Student: The surface this minibinder covers on its target, a GIY-YIG nuclease family protein, takes in a strand, nearby loops and parts of helices.

The target sequence is: MEFTLYILECADGSFYIGHTDDLDKRMEQHDQGKGCVYTSTRRPLKLIHTQGFETRYEALTMERKLKGWSRAKKLAYMAGNWDALGALAKGKHQHQR

The starting binder is: SLFERYGLSENPDELRAQARELYEEHGVDAPEEMTDRAVIMAAMTQAYEEKGSEEAAEEIGRALATSPEQREIVREFLEGLRAYIASQQQ

Here is the predicted structure of the unmutated complex.
């Protein structure tokens, strides 16, 4: 896998989502406060999820998708819980009563 | 006012609501609980981005921090910001 999508839990409880072609180097940059303004000001950071992709386009596509998801869907994705992820996507139907 | 200079509300309840919007504007998931840490960090980030200035972030952070714990949050933020700025000047 040439590219890694990653999720960091920041000190303020927020999730930062990115991708890289060198995870070890990128994590070192973030931990040293050299990654970006957002993560440098919200240390310590915790790496809570990774997923490998063959292309940057695939990693970027997943990154954009995750950024559009609710926190509940992101948590389900990270846990690999397809049943919970499906239930969250169909939640509107269940509340139509 | 100082807050209006950076597009921020002086009303605490409005600022808390605004902070959640600021997280969404950065494309990140807002914290589940909008704690003092989350609000202070969002407001200081906004101030820095409006002026490109560490001093702007410091002004807002000092205005928001009314307890020792909140002053610690501001100090941690500024230390991180200074480290980032220094890394970009090498």
């Amino acid at each position: 896998m040439e590219f890694t999508l990653y999720i960091l839990e920041c000190a303020d409880g927020s999730f930062y989502i990115g991708h890289t072609d060198d995870l070890d180097k990128r994590m070192e940059q973030h931990d040293q406060g050299k990654g970006c303004v957002y993560t440098s000001t919200r240390r310590p950071l915790k790496l809570i999820h990774t997923q490998g992709f063959e292309t940057r386009y695939e990693a970027l596509t997943m990154e954009r998708k995750l950024k559009g998801w609710s926190r509940a869907k992101k948590l389900a994705y990270m846990a690999g819980n397809w049943d919970a992820l499906g239930a969250l996507a169909k939640g509107k139907h269940q509340h139509q009563r | 006012s100082l807050f209006e200079r950076y597009g921020l509300s002086e009303n605490p309840d409005e600022l808390r609501a605004q902070a959640r919007e600021l997280y969404e504007e950065h494309g990140v998931d807002a914290p589940e609980e909008m704690t003092d840490r989350a609000v202070i960090m969002a407001a200081m980030t906004q101030a820095y981005e409006e002026k490109g200035s560490e001093e702007a972030a410091e002004e807002i952070g000092r205005a928001l921090a009314t307890s020792p714990e909140q002053r610690e949050i501001v100090r941690e933020f500024l230390e991180g910001l200074r480290a980032y700025i220094a890394s970009q000047q090498q």

Tutor: That surface mixes charged side chains, such as Asp12, Arg42 and Arg71, with packing sites at Val37, Tyr38 and Thr41. We compare each mutant with the parent sequence, meaning the best design so far. All structures and binding effects here are computed, and would need experiments to confirm them.

Student: Binder Tyr48 rests on target Val37, Ile60 has no steady contact, and Gly80 grazes target Ser40, Thr41 and Arg43. Does Tyr48Phe/Ile60Leu/Gly80Ala improve binding, or is it a liability?

Tutor: It's a predicted liability. No reliable bound structure emerges, and the three substitutions can't be judged separately.

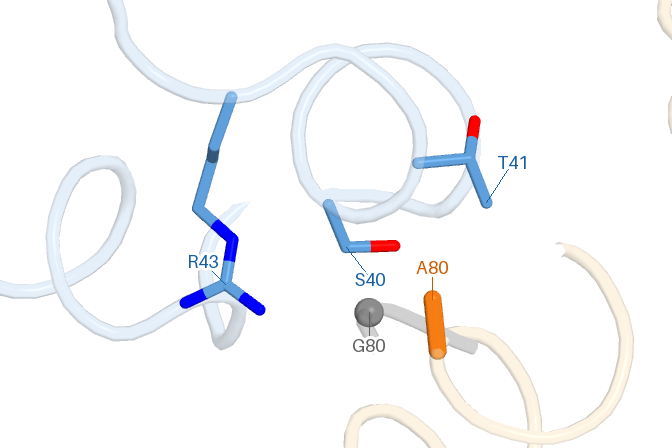
Gly80Ala beside target Ser40, Thr41 and Arg43, with the old residue gray, the new one orange and target residues blue. In every panel, a dashed line is a polar contact in that particular model; the description keeps to bonds found in a majority of the models.

Student: Val28, in the binder's loop, lies against target Tyr16 and Tyr38. True or false: Val28Ile would cost some binding.

Tutor: False; predicted binding is retained, and the parent sequence stays. Isoleucine meets both tyrosines too, so its extra carbon seems to add little. Binder Tyr23 and Asp29 lose their packing against target Asp12 and Arg71, respectively.

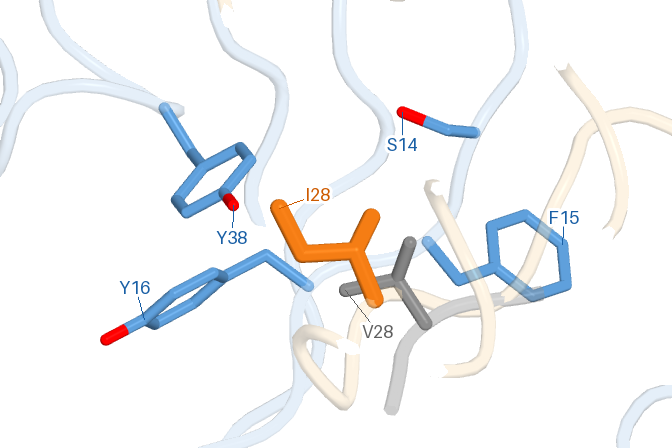
Val28Ile with target Tyr16 and Tyr38.

Student: Is it true that Gly80Ser, where the binder's fifth helix skims target Ser40, Thr41 and Arg43, would leave binding unaffected?

Tutor: No, predicted binding would drop, with no dependable placement on the target. Glycine has no side chain, so perhaps even serine crowds this close approach.

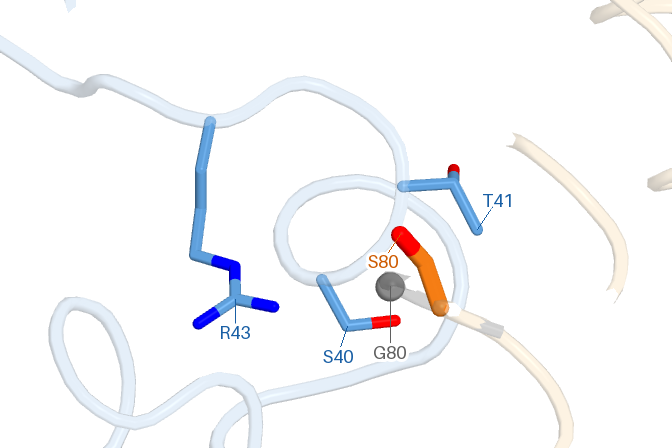
Gly80Ser with target Ser40, Thr41 and Arg43.

Student: In the binder's third helix, Met41 touches target Asp12 and Arg42, and Thr45 hydrogen-bonds to that arginine. Does Met41Lys/Thr45Asp/Gly80Gln, which also replaces the glycine near target Ser40, help or hurt?

Tutor: It's predicted to hurt badly, leaving the new contacts uncertain. Crowding at position 80 could contribute, as could two new charges beside charged target residues.

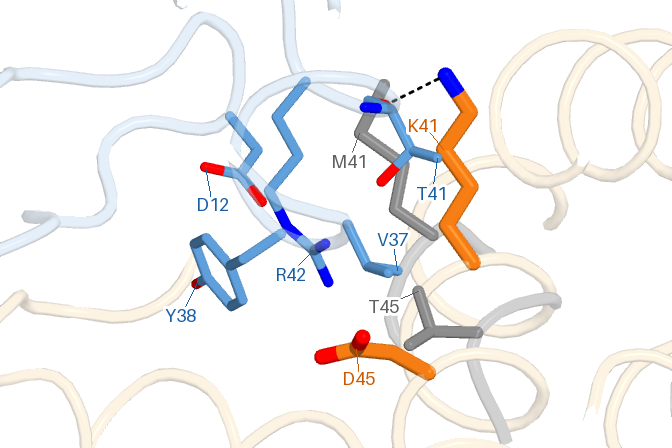
Met41Lys/Thr45Asp with target Asp12, Tyr38 and Arg42.

Student: Binder Tyr84 lies across target Lys34, Cys36 and Val37, Ala83 brushes target Gly33 and Arg43, and Met41 meets target Asp12 and Arg42. True or false: Met41Phe/Ala83Glu/Tyr84Arg would cost binding.

Tutor: True, a large loss is predicted, with no trustworthy complex. Giving up the tyrosine's broad ring is one possible cause among three.

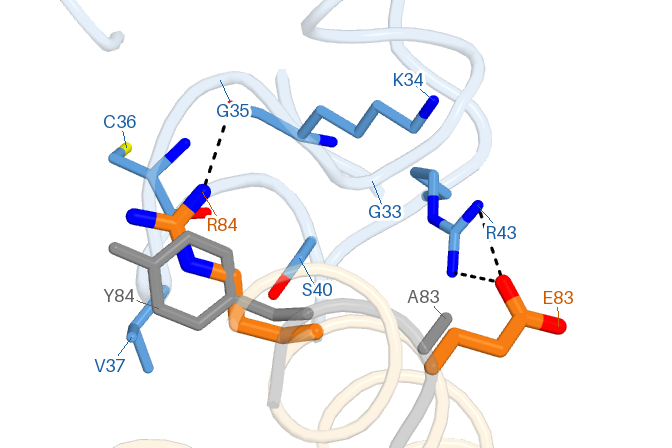
Ala83Glu/Tyr84Arg with target Lys34, Cys36, Val37 and Arg43.

Student: Binder Leu81 sits against target Thr41, while Glu32 just reaches target Arg71, and Ala83 target Gly33 and Arg43. Is it true that Glu32Asp/Leu81Phe/Ala83Arg would leave binding unaffected?

Tutor: No, computed binding would drop steeply, and the binder's position becomes unclear. Phenylalanine might be too bulky, or the new arginine might repel target Arg43.

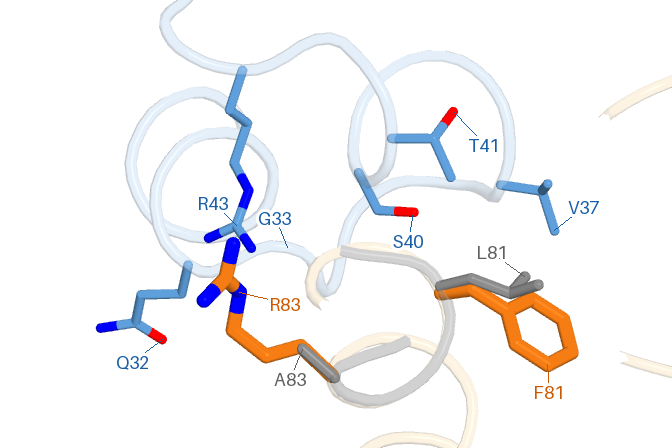
Leu81Phe/Ala83Arg laid onto the earlier design's pose, with target Gly33, Thr41 and Arg43.

Student: Binder Val28 contacts target Tyr16 and Tyr38, Pro31 covers target Asp12 through Ser14, and Met41 meets target Asp12 and Arg42. Is Val28Ala/Pro31His/Met41Asn an improvement or a liability?

Tutor: It greatly improves predicted binding and becomes the parent sequence. Ala28 only grazes target Ser14, Phe15 and Tyr38, His31 leans on target Arg71, and Asn41 touches target Arg42 and makes a backbone hydrogen bond with it. Binder Asp29 stops packing against target Phe15. Smaller residues at 28 and 41 may let the binder settle better, but no substitution can take the credit alone.

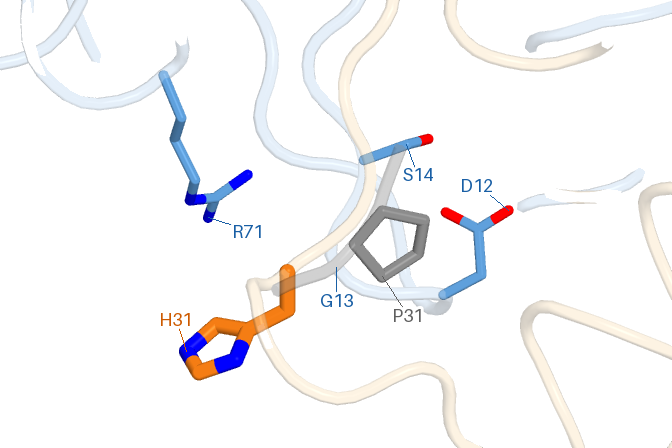
Pro31His with target Asp12, Gly13, Ser14 and Arg71.

Student: His26, in the binder's second helix, rests on target Tyr38. True or false: His26Arg would cost some binding.

Tutor: False; it gains predicted binding and is carried forward. Arg26 still meets Tyr38, and binder Ala28 gains a backbone-to-backbone hydrogen bond with target Phe15, though Asn41 loses its packing against target Arg42. Arginine's flat, charged end often suits aromatic rings, and may help align the loop with the target strand.

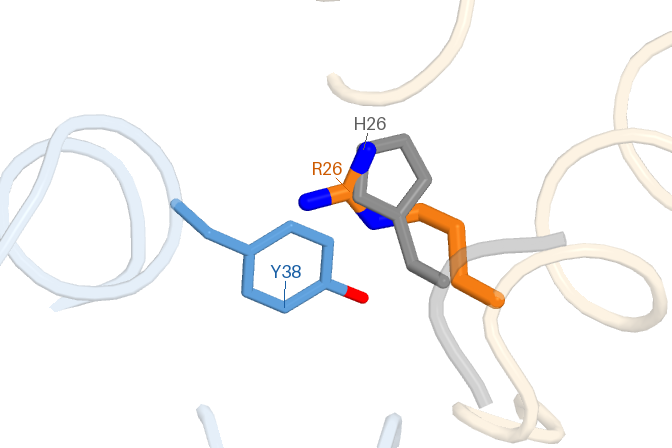
His26Arg with target Tyr38.

Student: Binder His31 now touches target Gly13 and hydrogen-bonds to target Arg71. Is it true that His31Tyr would leave binding unaffected?

Tutor: No, modelled binding would drop. Tyr31 lies against target Gly13 and Ser14 and hydrogen-bonds to their backbone. Binder Gly27 gains a backbone hydrogen bond to target Lys74, and Asn41 again packs against target Arg42. These additions apparently fail to make up for histidine's bond to Arg71.

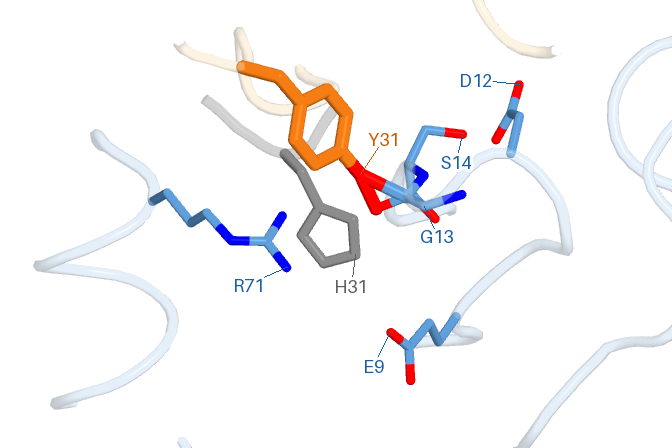
His31Tyr with target Gly13, Ser14 and Arg71.

Student: Binder Asp29 hydrogen-bonds with target Arg71 and forms a salt bridge with target Lys74. Ala38 grazes target Asp12, and Asn41 bonds to target Arg42. Does Asp29Arg/Ala38Ser/Asn41Ile improve binding or weaken it?

Tutor: It's predicted to weaken it greatly, with no convincing bound arrangement. Reversing a charge beside two positive residues is a plausible cause, though the other substitutions may matter too.

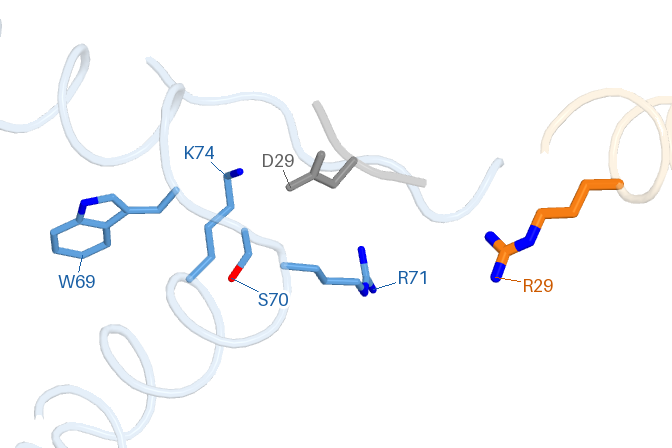
Asp29Arg laid onto the earlier design's pose, with target Arg71 and Lys74.

Student: Binder Gly80 now makes a backbone hydrogen bond to target Ser40, and Tyr84 still covers target Lys34, Cys36 and Val37. True or false: Gly80Asn/Tyr84Ser would cost binding.

Tutor: True, much of the predicted binding is lost, and the contacts can't be reliably assigned. The pair may add bulk where space is tight and remove it where packing is useful.

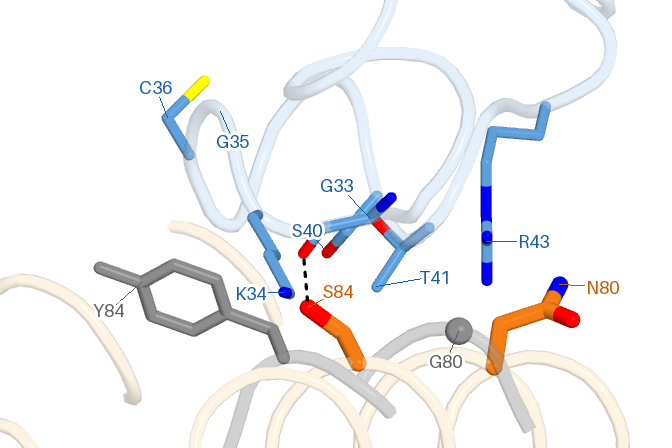
Gly80Asn/Tyr84Ser with target Lys34, Cys36 and Ser40.

Student: Binder Ala30 lightly touches target Asp12 through Ser14, plus Arg71. Would Ala30Glu/Gly80Trp, also replacing the glycine bonded to target Ser40, leave binding unaffected?

Tutor: No, it is expected to fall sharply, and no clear complex emerges. Tryptophan probably cannot fit where even serine is unfavorable; the glutamate's share is unknown.

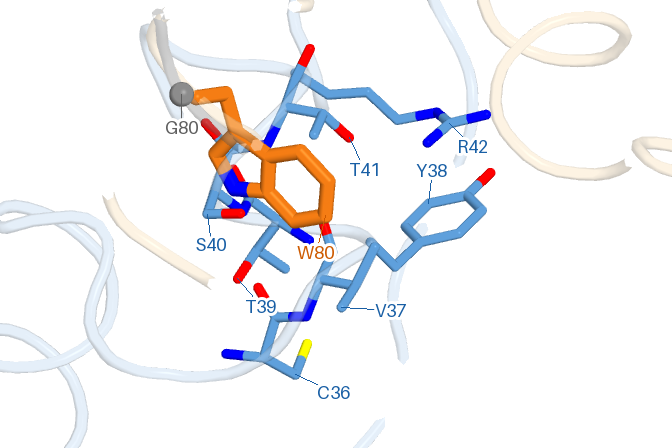
Gly80Trp laid onto the earlier design's pose, with target Val37, Ser40 and Thr41.

Student: Binder Arg26 contacts target Tyr38, Arg37 meets target Asp12, and Leu81 sits on target Val37 and Thr41. Is Arg26Lys/Arg37Trp/Leu81Asn a benefit or a liability?

Tutor: A severe predicted liability, without a credible docking position. It removes a positive charge near an aspartate and makes a hydrophobic contact polar, either of which could hurt.

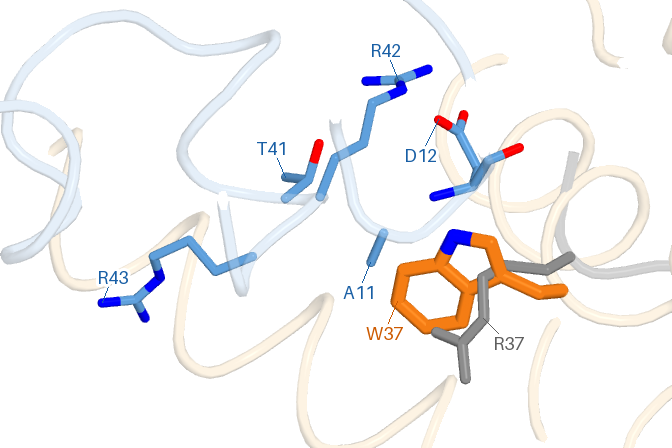
Arg37Trp with target Ala11, Asp12 and Arg42.

Student: Binder Ala28 and Asn41 make backbone hydrogen bonds with target Phe15 and Arg42, respectively. True or false: Ala28Gln/Asn41Thr would cost some binding.

Tutor: True, predicted binding declines. Gln28 lies against target Phe15 and Tyr38, and Thr41 against target Arg42, but both hydrogen bonds disappear. Packing seems a poor replacement for them.

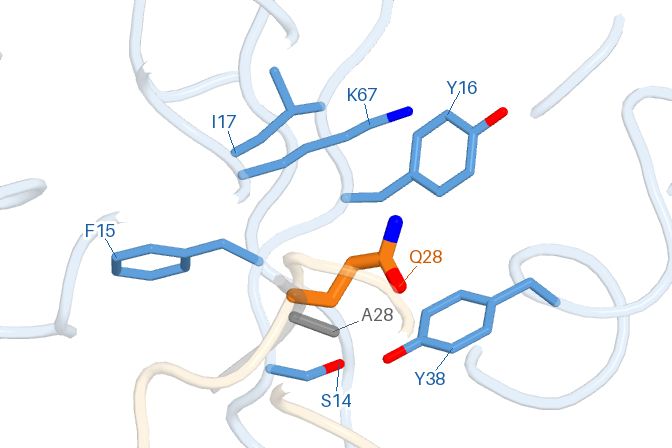
Ala28Gln with target Phe15 and Tyr38.

Student: Phe3 and Leu22, in the binder's first and second helices, have no steady target contact. Is it true that Phe3Leu/Leu22Phe would leave binding unaffected?

Tutor: No, predicted binding would rise, and both join the parent sequence. Leu3 still has no steady contact, and Phe22 only brushes target Tyr38 and Arg42, so the contacts don't really explain the gain.

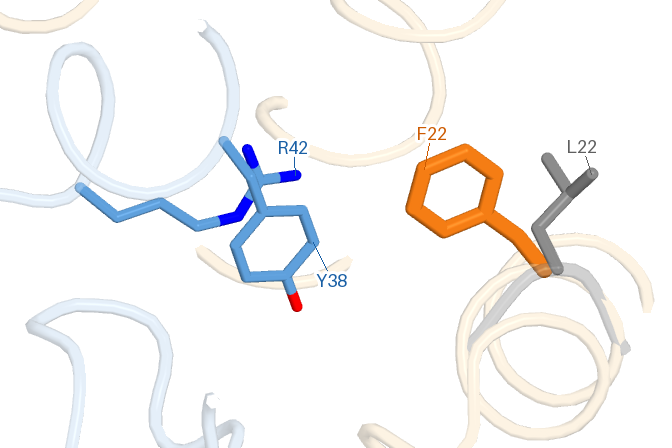
Leu22Phe with target Tyr38 and Arg42.

Student: Binder Gly27 skims target Phe15, Ile17, Lys67 and Lys74, Ala38 grazes target Asp12, and Tyr84 covers target Lys34, Cys36 and Val37. Does Gly27Asp/Ala38His/Tyr84Met help or harm binding?

Tutor: It does great harm in the predictions, leaving the complex unresolved. Enlarging two small residues or losing the aromatic ring could be responsible.

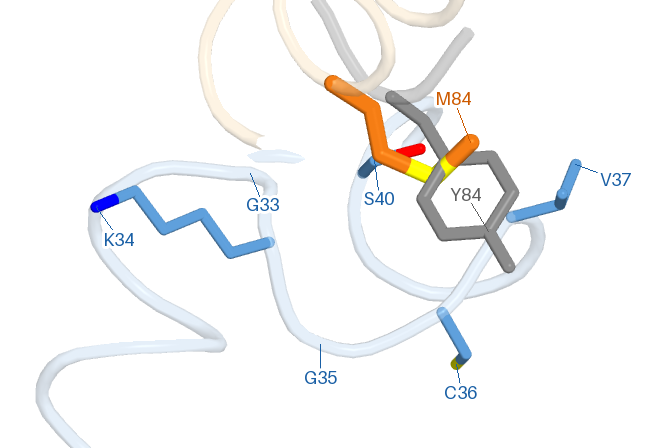
Tyr84Met with target Lys34, Cys36 and Val37.

Student: Binder Ala28 pairs with target Phe15's backbone, and Leu81 rests on target Val37 and Thr41. True or false: Ala28Asp/Leu81Asn would cost binding.

Tutor: True, the computed loss is large. Asp28 touches target Ser14, hydrogen-bonds to Phe15's backbone and forms a salt bridge with target Arg71. However, Asn81 only grazes target Val37, Ser40 and Thr41, and binder Ala30 loses its packing against Ser14. Lost backbone pairing and hydrophobic contact may outweigh the salt bridge.

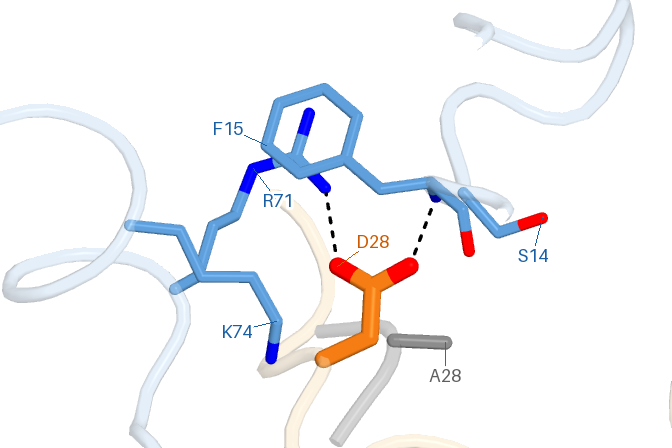
Ala28Asp with target Ser14, Phe15 and Arg71, the old binder laid onto the new pose.

Student: Is it true that Gly80Glu, at the binder's backbone hydrogen bond to target Ser40, would leave binding unaffected?

Tutor: No, predicted binding would drop steeply, with no reliable bound structure. Target Arg43 offers an opposite charge nearby, but lack of room probably matters more.

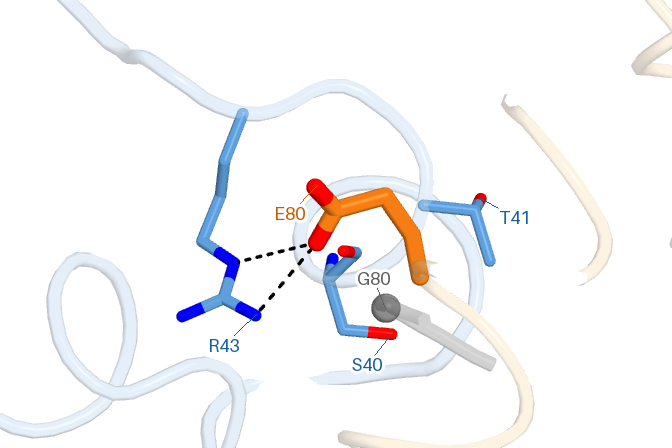
Gly80Glu with target Ser40, Thr41 and Arg43.

Student: Which design comes out best overall?

Tutor: The one carrying Phe3Leu/Leu22Phe/His26Arg/Val28Ala/Pro31His/Met41Asn. Its interface is confidently modelled, and it is predicted to bind far better than the starting binder.

Its sequence is: SLLERYGLSENPDELRAQAREFYEERGADAHEEMTDRAVINAAMTQAYEEKGSEEAAEEIGRALATSPEQREIVREFLEGLRAYIASQQQ

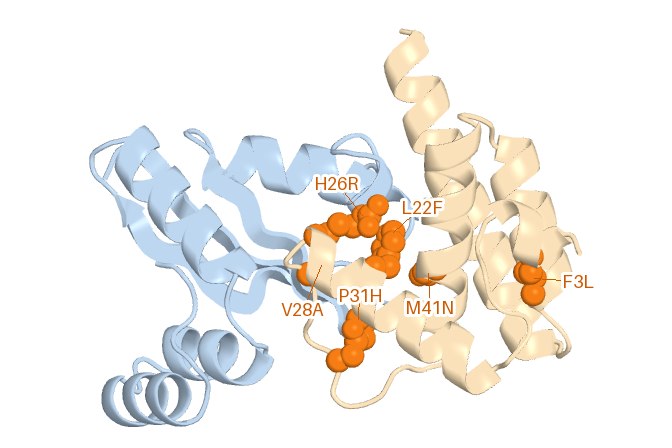
The whole final complex, with the target pale blue, the binder pale orange and side chains that differ from the start as orange spheres.

Student: What does this target want from a binder?

Tutor: Along the target strand, the predictions favor a loop with small Ala28 pairing its backbone with target Phe15, and histidine over tyrosine at 31. Nearby, they prefer arginine to histidine at binder position 26, beside target Tyr38.

Around target Asp12 and Arg42, they favor the binder's hydrogen-bonding Tyr23, Asn41 and Thr45, together with positive Arg37. Across target Lys34, Cys36, Val37 and Thr41, they favor hydrophobic or aromatic packing from binder Tyr48, Phe77, Leu81 and Tyr84. These preferences are less certain, since they rest on modelled contacts and combined substitutions.

The clearest thing to avoid is a side chain at binder position 80: serine and glutamate each lower predicted binding alone, and every combination replacing that glycine fares worse too. More tentatively, the predictions argue against a positive charge at 29, a polar residue at 81 and losing the aromatic ring at 84.